# Shaping a nanobody against a bacterial DUF4440 protein

Our target was a bacterial protein containing a DUF4440 domain. The site spanned helices, strands and the C-terminal tail, mixing aromatic and aliphatic side chains with acidic and polar ones.

The target sequence: MTVQADLAAFFADYVEAFARRDPDRLSDLWEPVGLFPSPTGNFAMPRAAFRDHCVTLMEFYRQQGVVRPVGDLLSAEALFPDVAQARMAYRMLGEAGEIIATWEHVYILRRSDRWRISLTIADGEMAAWADKGVDL

The starting nanobody: EVQLVESGGGLVQAGGSLRLSCAASGFISKISVMTWYRQAPGKEREWVAAIVSSGVTTYADSVKGRFTISRDNSKNTVYLQMNSLKPEDTAVYYCNVGSPLRPYYGDEYWGQGTQVTVSS

Predicted complex (target, then binder):
């Protein structure tokens, strides 16, 4: 089984959990502490806090008119046997199927009993919403 | 540029109730998330409850069923109704205004806090 196939299945599950607004599943797909490097600092978020962040984030998406998130795995690469890097492209679709916003995320994943996200680089999301005129 | 003022704390016996308020002034984004945190002496600040401007709420497991968060968007005020209080709820309670787009902000706005003390 290739890392590409494993992560394609992983991110299908991840995007589906967002689509059905399942923050418990989303947080379970992360390591117990997730890492969020950003231009304003590096943050660590325990799984329970990340779950609650997902609730607020999903409500924000709803407020922007998003009804269906779509994700495409652009690349998946084993860095070491149990460590992988992935790049995802997201399209956030409205009720009429229009693209409301799009961005890319980079992920580092680790495998123990299964693959889990350790870290995400999400700089593109903030820029995408600012370009849409969202007052941040 | 945002000022936050918490109030409503005090001393209460276990099983009692308190209602906290937090008034925010200054610029508040329409996508704001208003959050209550608490900090007991010698412990890290812990998340308690959050409410999005739409009214959607989320709660820490330790307070579910006992605490209710609400907000009045016209007054930029968030409330925390705390029922069935326990000694372990003793803490300084802080409100915060943030954004759902980031897990943390480096310069998040915090108030002075309000002390809640629950005696047995």
């Amino acid at each position: 089984m290739t890392v590409q196939a494993d992560l394609a299945a992983f991110f299908a599950d991840y995007v589906e959990a967002f689509a059905r607004r399942d923050p418990d599943r989303l947080s379970d797909l992360w390591e117990p502490v997730g890492l969020f490097p950003s231009p304003t600092g590096n943050f660590a978020m325990p799984r329970a806090a990340f779950r609650d962040h997902c609730v607020t984030l999903m409500e924000f998406y709803r407020q922007q008119g998003v009804v269906r998130p779509v994700g495409d795995l652009l690349s998946a690469e084993a860095l070491f046997p149990d460590v992988a890097q992935a790049r995802m492209a997201y399209r956030m679709l409205g009720e009429a199927g229009e693209i409301i916003a799009t961005w890319e995320h980079v992920y580092i994943l680790r495998r123990s009993d299964r693959w889990r996200i350790s870290l995400t680089i999400a700089d593109g999301e903030m820029a995408a919403w600012a370009d849409k005129g969202v007052d941040l | 540029e945002v000022q936050l003022v918490e109030s409503g704390g005090g001393l209460v016996q276990a099983g009692g109730s308190l209602r906290l308020s937090c008034a925010a002034s200054g610029f508040i984004s329409k996508i704001s998330v208003m959050t209550w945190y608490r900090q007991a002496p010698g412990k890290e600040r812990e998340w308690v409850a959050a409410i999005v401007s739409s009214g959607v709420t989320t709660y820490a497991d330790s307070v579910k069923g006992r605490f209710t968060i609400s907000r009045d968007n016209s007054k930029n005020t968030v409330y925390l109704q705390m029922n069935s209080l326990k000694p372990e709820d003793t803490a300084v309670y802080y409100c915060n205004v943030g954004s759902p787009l980031r897990p943390y902000y480096g310069d998040e706005y915090w108030g002075q806090g309000t002390q809640v003390t629950v005696s047995s």

Numbering ran sequentially along each chain, without an antibody scheme. All structures and effects on binding were computed rather than measured, so any of them may be mistaken.

At the outset, the binder's CDR1 lay against target F60 and D135, and CDR2 followed the helix carrying target D52, T56 and E59. CDR3 reached toward target F43, H53 and M126. Each step mutated the current lead, the best design so far, and was compared with it.

## Step 1: V52→T

We began in CDR2 with V52→T, which left predicted affinity about the same. The binder's valine had rested against target T56 and E59, while threonine kept only T56. Their similar branched shapes probably made the exchange tolerable. The starting design remained the current lead.

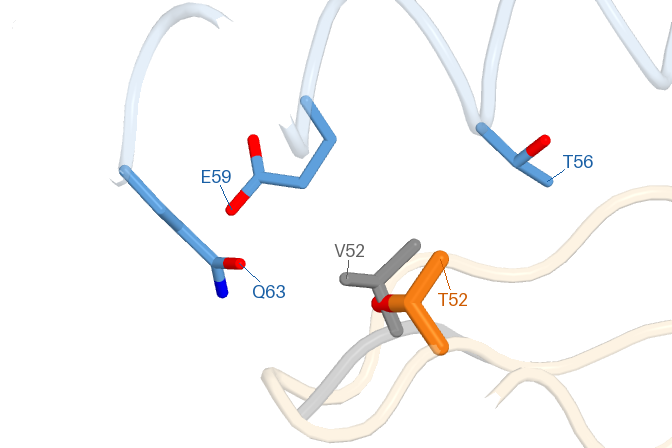
V52→T beside target T56, E59 and Q63, with the old side chain gray, the new one orange and target residues blue. In every panel, a dashed line is a polar contact in that particular model; some don't hold up in repeat predictions, and the text doesn't count them.

## Step 2: V56→Q/Y104→Q

With V56→Q/Y104→Q, predicted affinity decreased. Binder V56 had touched target E59, and binder Y104 had met target F43. The variant could not be placed reliably, so lost hydrophobic packing was only a possible explanation. Neither mutation was kept.

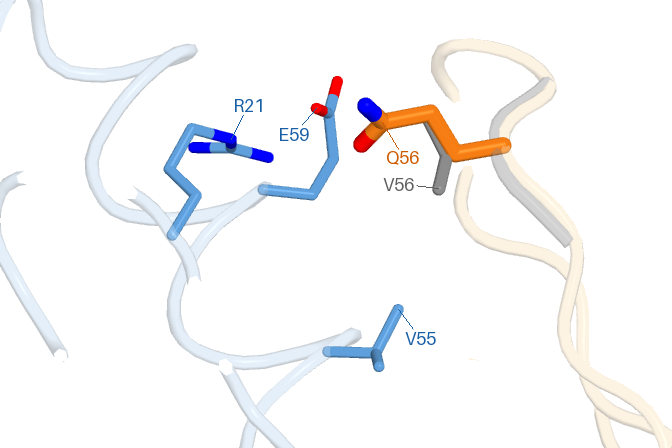
V56→Q, overlaid on the earlier design's pose, near target R21, V55 and E59.

## Step 3: I31→N/V56→I

Predicted affinity was far higher with I31→N/V56→I. Binder N31 preserved the contact with target F60 and added hydrogen bonds to target Q64 and the D135 backbone, which isoleucine's side chain could not make. Binder I56 lay against target E59, as valine had.

Elsewhere, binder R102 gained a hydrogen bond to target T56, while binder L101 let go of target W129 and L136. The new amide offered a plausible explanation, but neither mutation was tried alone. Both entered the current lead.

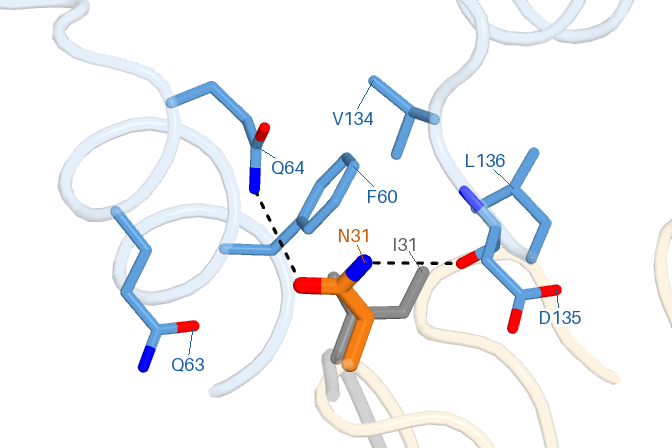
I31→N among target F60, Q63, Q64 and D135.

## Step 4: S54→D/Y104→K

The pair S54→D/Y104→K was predicted to be very harmful. Binder S54 had hydrogen-bonded to target E59, an acid that might repel aspartate. Binder Y104 by now nestled among target F36, F43, M45, H53 and A122, with hydrogen bonds to H53 and, through its backbone, target S38. Lysine seemed poorly suited to that largely hydrophobic pocket. No trustworthy pose emerged to check either idea, and the pair was dropped.

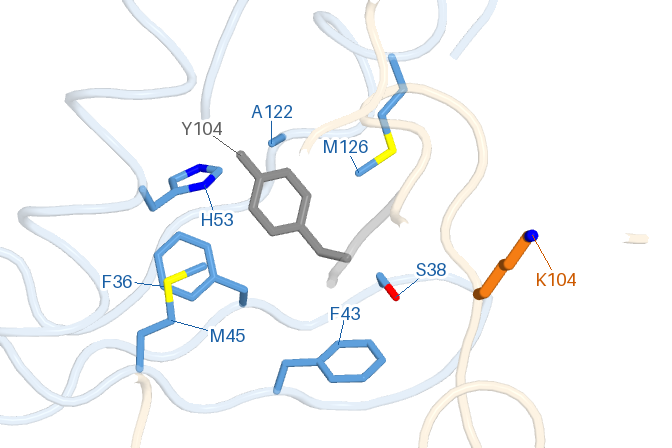
Y104→K, overlaid on the earlier pose, with target F36, S38, F43, M45 and H53.

## Step 5: S29→G/P103→G/G106→F

Next came S29→G/P103→G/G106→F, and predicted affinity was lower. Binder G29 gave up serine's hydrogen bond to the target D135 backbone, and binder G103 lost proline's close fit against target F43 and M45. The new phenylalanine only grazed target F43. The added glycines may also have loosened their loops. The current lead stood.

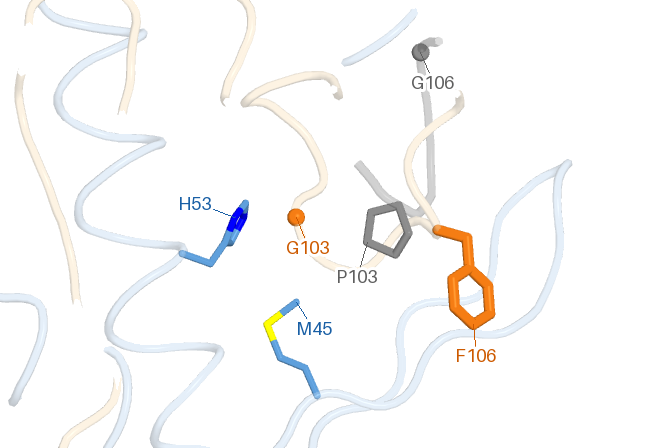
P103→G/G106→F near target M45 and H53, with the old binder overlaid on the new pose.

## Step 6: Y105→I

On its own, Y105→I decreased predicted affinity. The binder's tyrosine had leaned on target M126 and L136, whereas isoleucine merely brushed target T40. The pose shifted, and neighboring binder Y104 lost its contacts with target F36 and S38. This suggested that the ring helped seat CDR3, and tyrosine stayed.

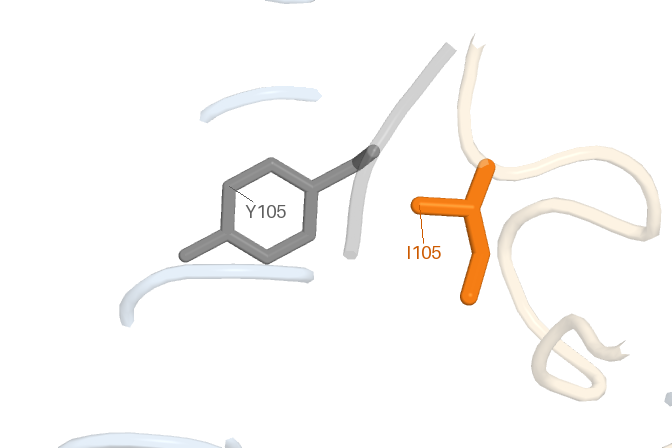
Y105→I, with the old binder overlaid on the new pose and no target residue near enough to draw.

## Step 7: Y104→W/Y105→I

Y104→W/Y105→I was predicted to be harmful. Of the pocket that had surrounded binder Y104, tryptophan retained only target F43, and binder I105 made no lasting contact. The larger ring may have fitted badly, but Y105→I had already been unfavorable alone, so we could not assign tryptophan a share. Neither was carried forward.

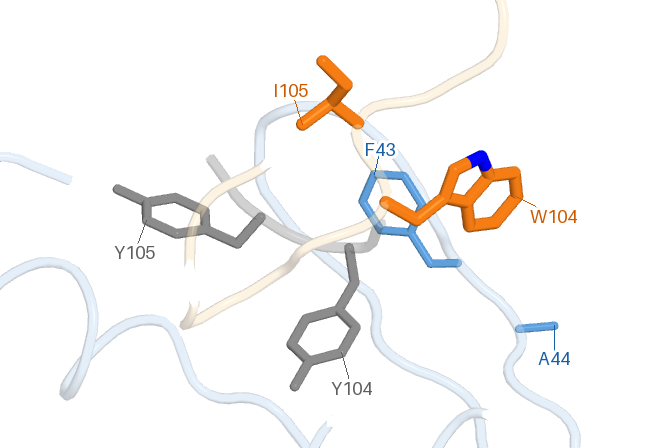
Y104→W/Y105→I near target F43 and A44, with the old binder overlaid on the new pose.

## Step 8: T58→G/Y59→R/P103→F

Predicted affinity decreased sharply with T58→G/Y59→R/P103→F. Glycine removed binder T58's packing against target D52 and V55, while binder position 59 had little contact before or after. Binder F103 met target M45 and H53, and adjacent Y104 lost its M45 packing and H53 hydrogen bond, perhaps through crowding. The variant was set aside.

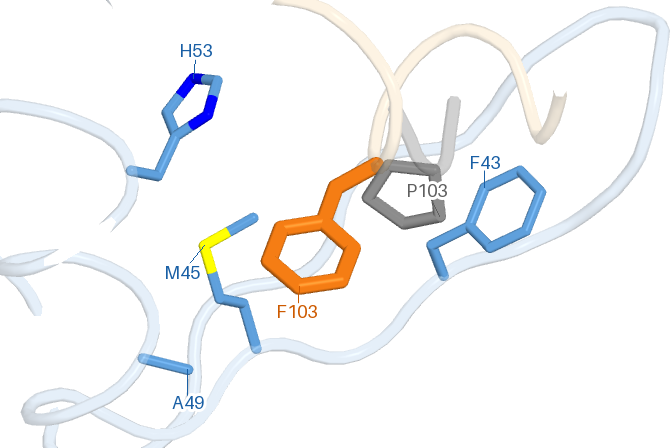
P103→F beside target F43, M45, A49 and H53.

## Step 9: L101→F

The single mutation L101→F increased predicted affinity. In the current lead, leucine had touched target E125 and M126. Phenylalanine kept those and also reached target L57, F60, W129 and L136, so the broad ring apparently filled this hydrophobic hollow more completely.

Nearby, binder R102 formed a salt bridge with target D52, binder T58 hydrogen-bonded to that same aspartate, and the binder's P100 backbone bonded to target H53. This became the current lead.

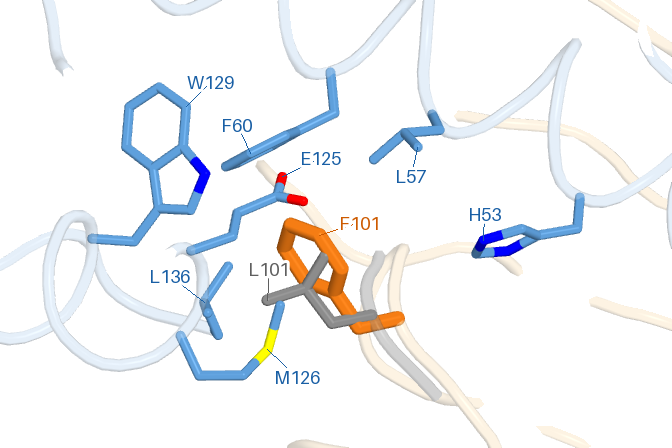
L101→F among target L57, F60, E125, M126, W129 and L136.

## Step 10: R102→Y

After R102→Y, predicted affinity was far lower. The binder's arginine had provided the salt bridge to target D52 and a hydrogen bond to target T56. Tyrosine made neither, only skimming target M45 and H53. This polar patch seemed to suit a long, positively charged hydrogen-bond donor, and arginine was retained.

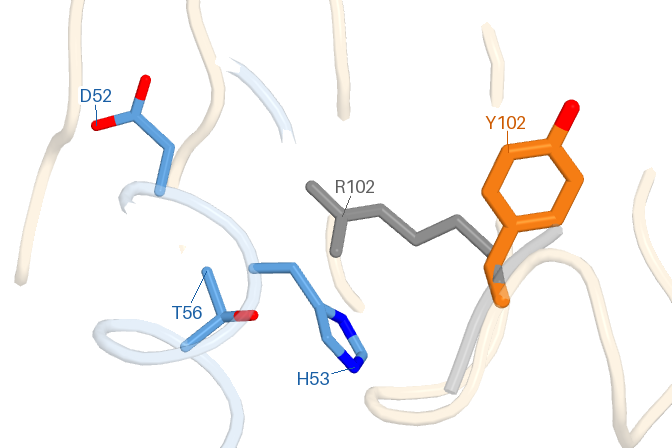
R102→Y beside target D52, H53 and T56.

## Step 11: F101→L/R102→L

Together, F101→L/R102→L brought a large decrease in predicted affinity. Binder L101 still reached target F60, W129 and L136, but lacked the ring's contacts with L57, E125 and M126. Binder L102 could not replace arginine's polar bonds. Both losses agreed with the preceding steps, although their shares were unclear, and the current lead was unchanged.

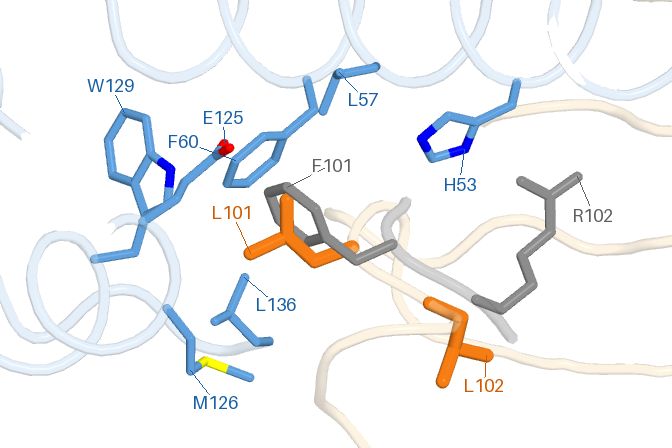
F101→L/R102→L with target H53, L57, F60, E125, M126 and W129.

## Step 12: S29→T/N31→L/Y104→V

S29→T/N31→L/Y104→V was predicted to be strongly harmful. Binder S29 and N31 had both hydrogen-bonded to the target D135 backbone. Leucine lacked the amide for that role, and valine was probably too short for the pocket around binder Y104. With the variant's placement uncertain, these remained inferences, and none of the mutations was kept.

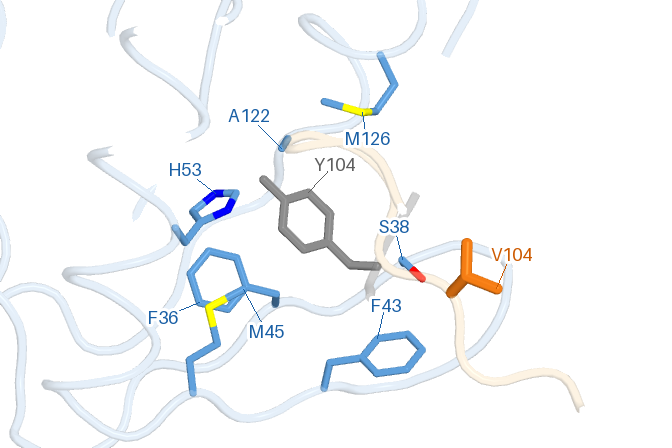
Y104→V, overlaid on the earlier pose, with target F36, F43, M45 and H53.

## Step 13: V33→A

Trimming a CDR1 side chain with V33→A made predicted affinity much lower. Alanine still touched target T56, so the local contact did not explain the size of the effect. However, binder S29, I56 and T58 lost interactions with target D135, E59 and D52, respectively. Valine may have braced the surrounding loops, and it stayed.

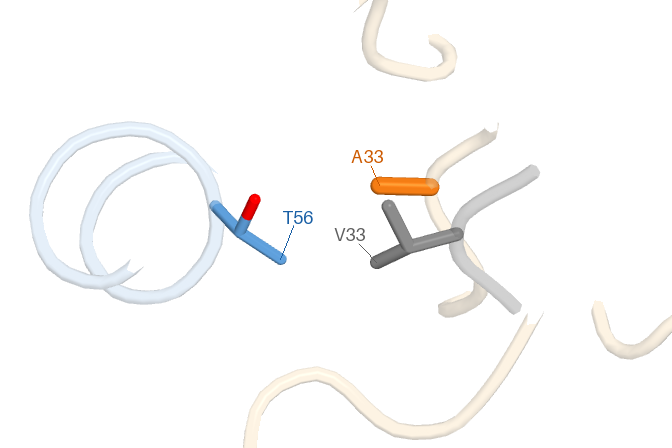
V33→A next to target T56.

## Step 14: V52→T/Y59→F/F101→Y

The combination V52→T/Y59→F/F101→Y was predicted to be helpful. Binder Y101 preserved phenylalanine's packing and added hydrogen bonds to target E125 and W129. Binder T52 touched target T56 and E59 as valine had, while binder position 59 remained without a stable contact.

Since V52→T had earlier been predicted to be harmless, the tyrosine hydroxyl was a plausible source of the gain, though no variant isolated it. All three mutations joined the current lead.

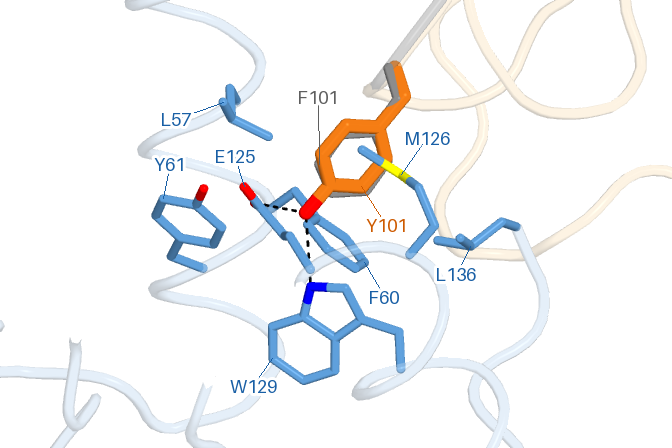
F101→Y among target L57, F60, E125, M126, W129 and L136.

## Step 15: S29→P/N31→P/F59→L

With S29→P/N31→P/F59→L, predicted affinity decreased greatly. Binder S29 and N31 had hydrogen-bonded to target D135, and N31 also to target Q64, whereas binder F59 had no steady partner. Prolines could not donate those bonds and might have distorted CDR1, although there was no dependable pose to inspect. The mutations were discarded.

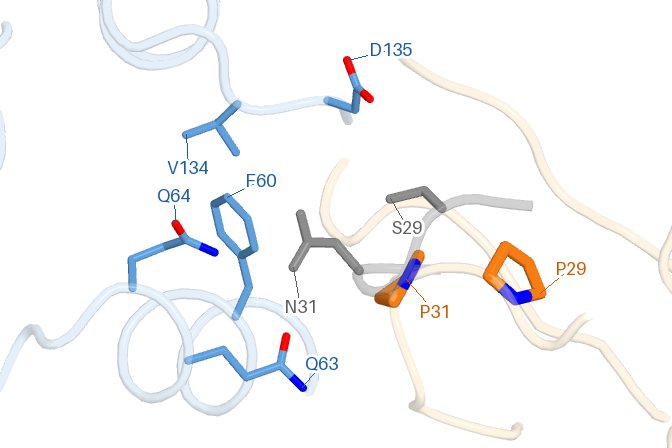
S29→P/N31→P, overlaid on the earlier pose, near target F60, Q64 and D135.

## The final design: I31→N/V52→T/V56→I/Y59→F/L101→Y

The best design overall came from step 14. Its predicted affinity was far higher than the starting nanobody's, and its interface was modelled with confidence.

The final sequence: EVQLVESGGGLVQAGGSLRLSCAASGFISKNSVMTWYRQAPGKEREWVAAITSSGITTFADSVKGRFTISRDNSKNTVYLQMNSLKPEDTAVYYCNVGSPYRPYYGDEYWGQGTQVTVSS

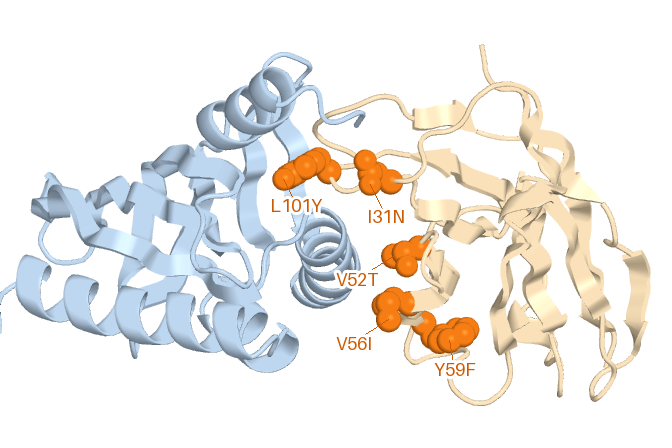
The whole final complex, with the target pale blue, the binder pale orange and side chains that differ from the start as orange spheres.

## What this target wanted from a binder

The predictions favored an aromatic CDR3. Binder position 101 did best with a ring filling the hollow around target F60, M126 and W129, and tyrosine there could also bond to target E125 and W129. Binder Y104 suited the pocket formed by target F36, F43, M45 and H53, while binder Y105 covered target M126 and L136. Arginine was preferred at binder 102, where the bond to target T56 persisted into the final model, although the salt bridge did not.

Around that core, the predictions favored small hydrogen-bonding side chains at binder 29 and 31, facing the target's tail, and valine over alanine at 33. Along the target helix, binder 52 accepted valine or threonine, with binder S54 supplying a hydrogen bond and I56 and T58 providing packing.

They argued against shrinking binder V33, exchanging R102 for an uncharged hydrophobic or aromatic residue, or replacing the Y105 ring with isoleucine. More tentatively, because these mutations came in groups, they disfavored replacing binder P103 or Y104, putting glycine or proline at the CDR1 hydrogen-bonding positions, and placing an acid opposite target E59.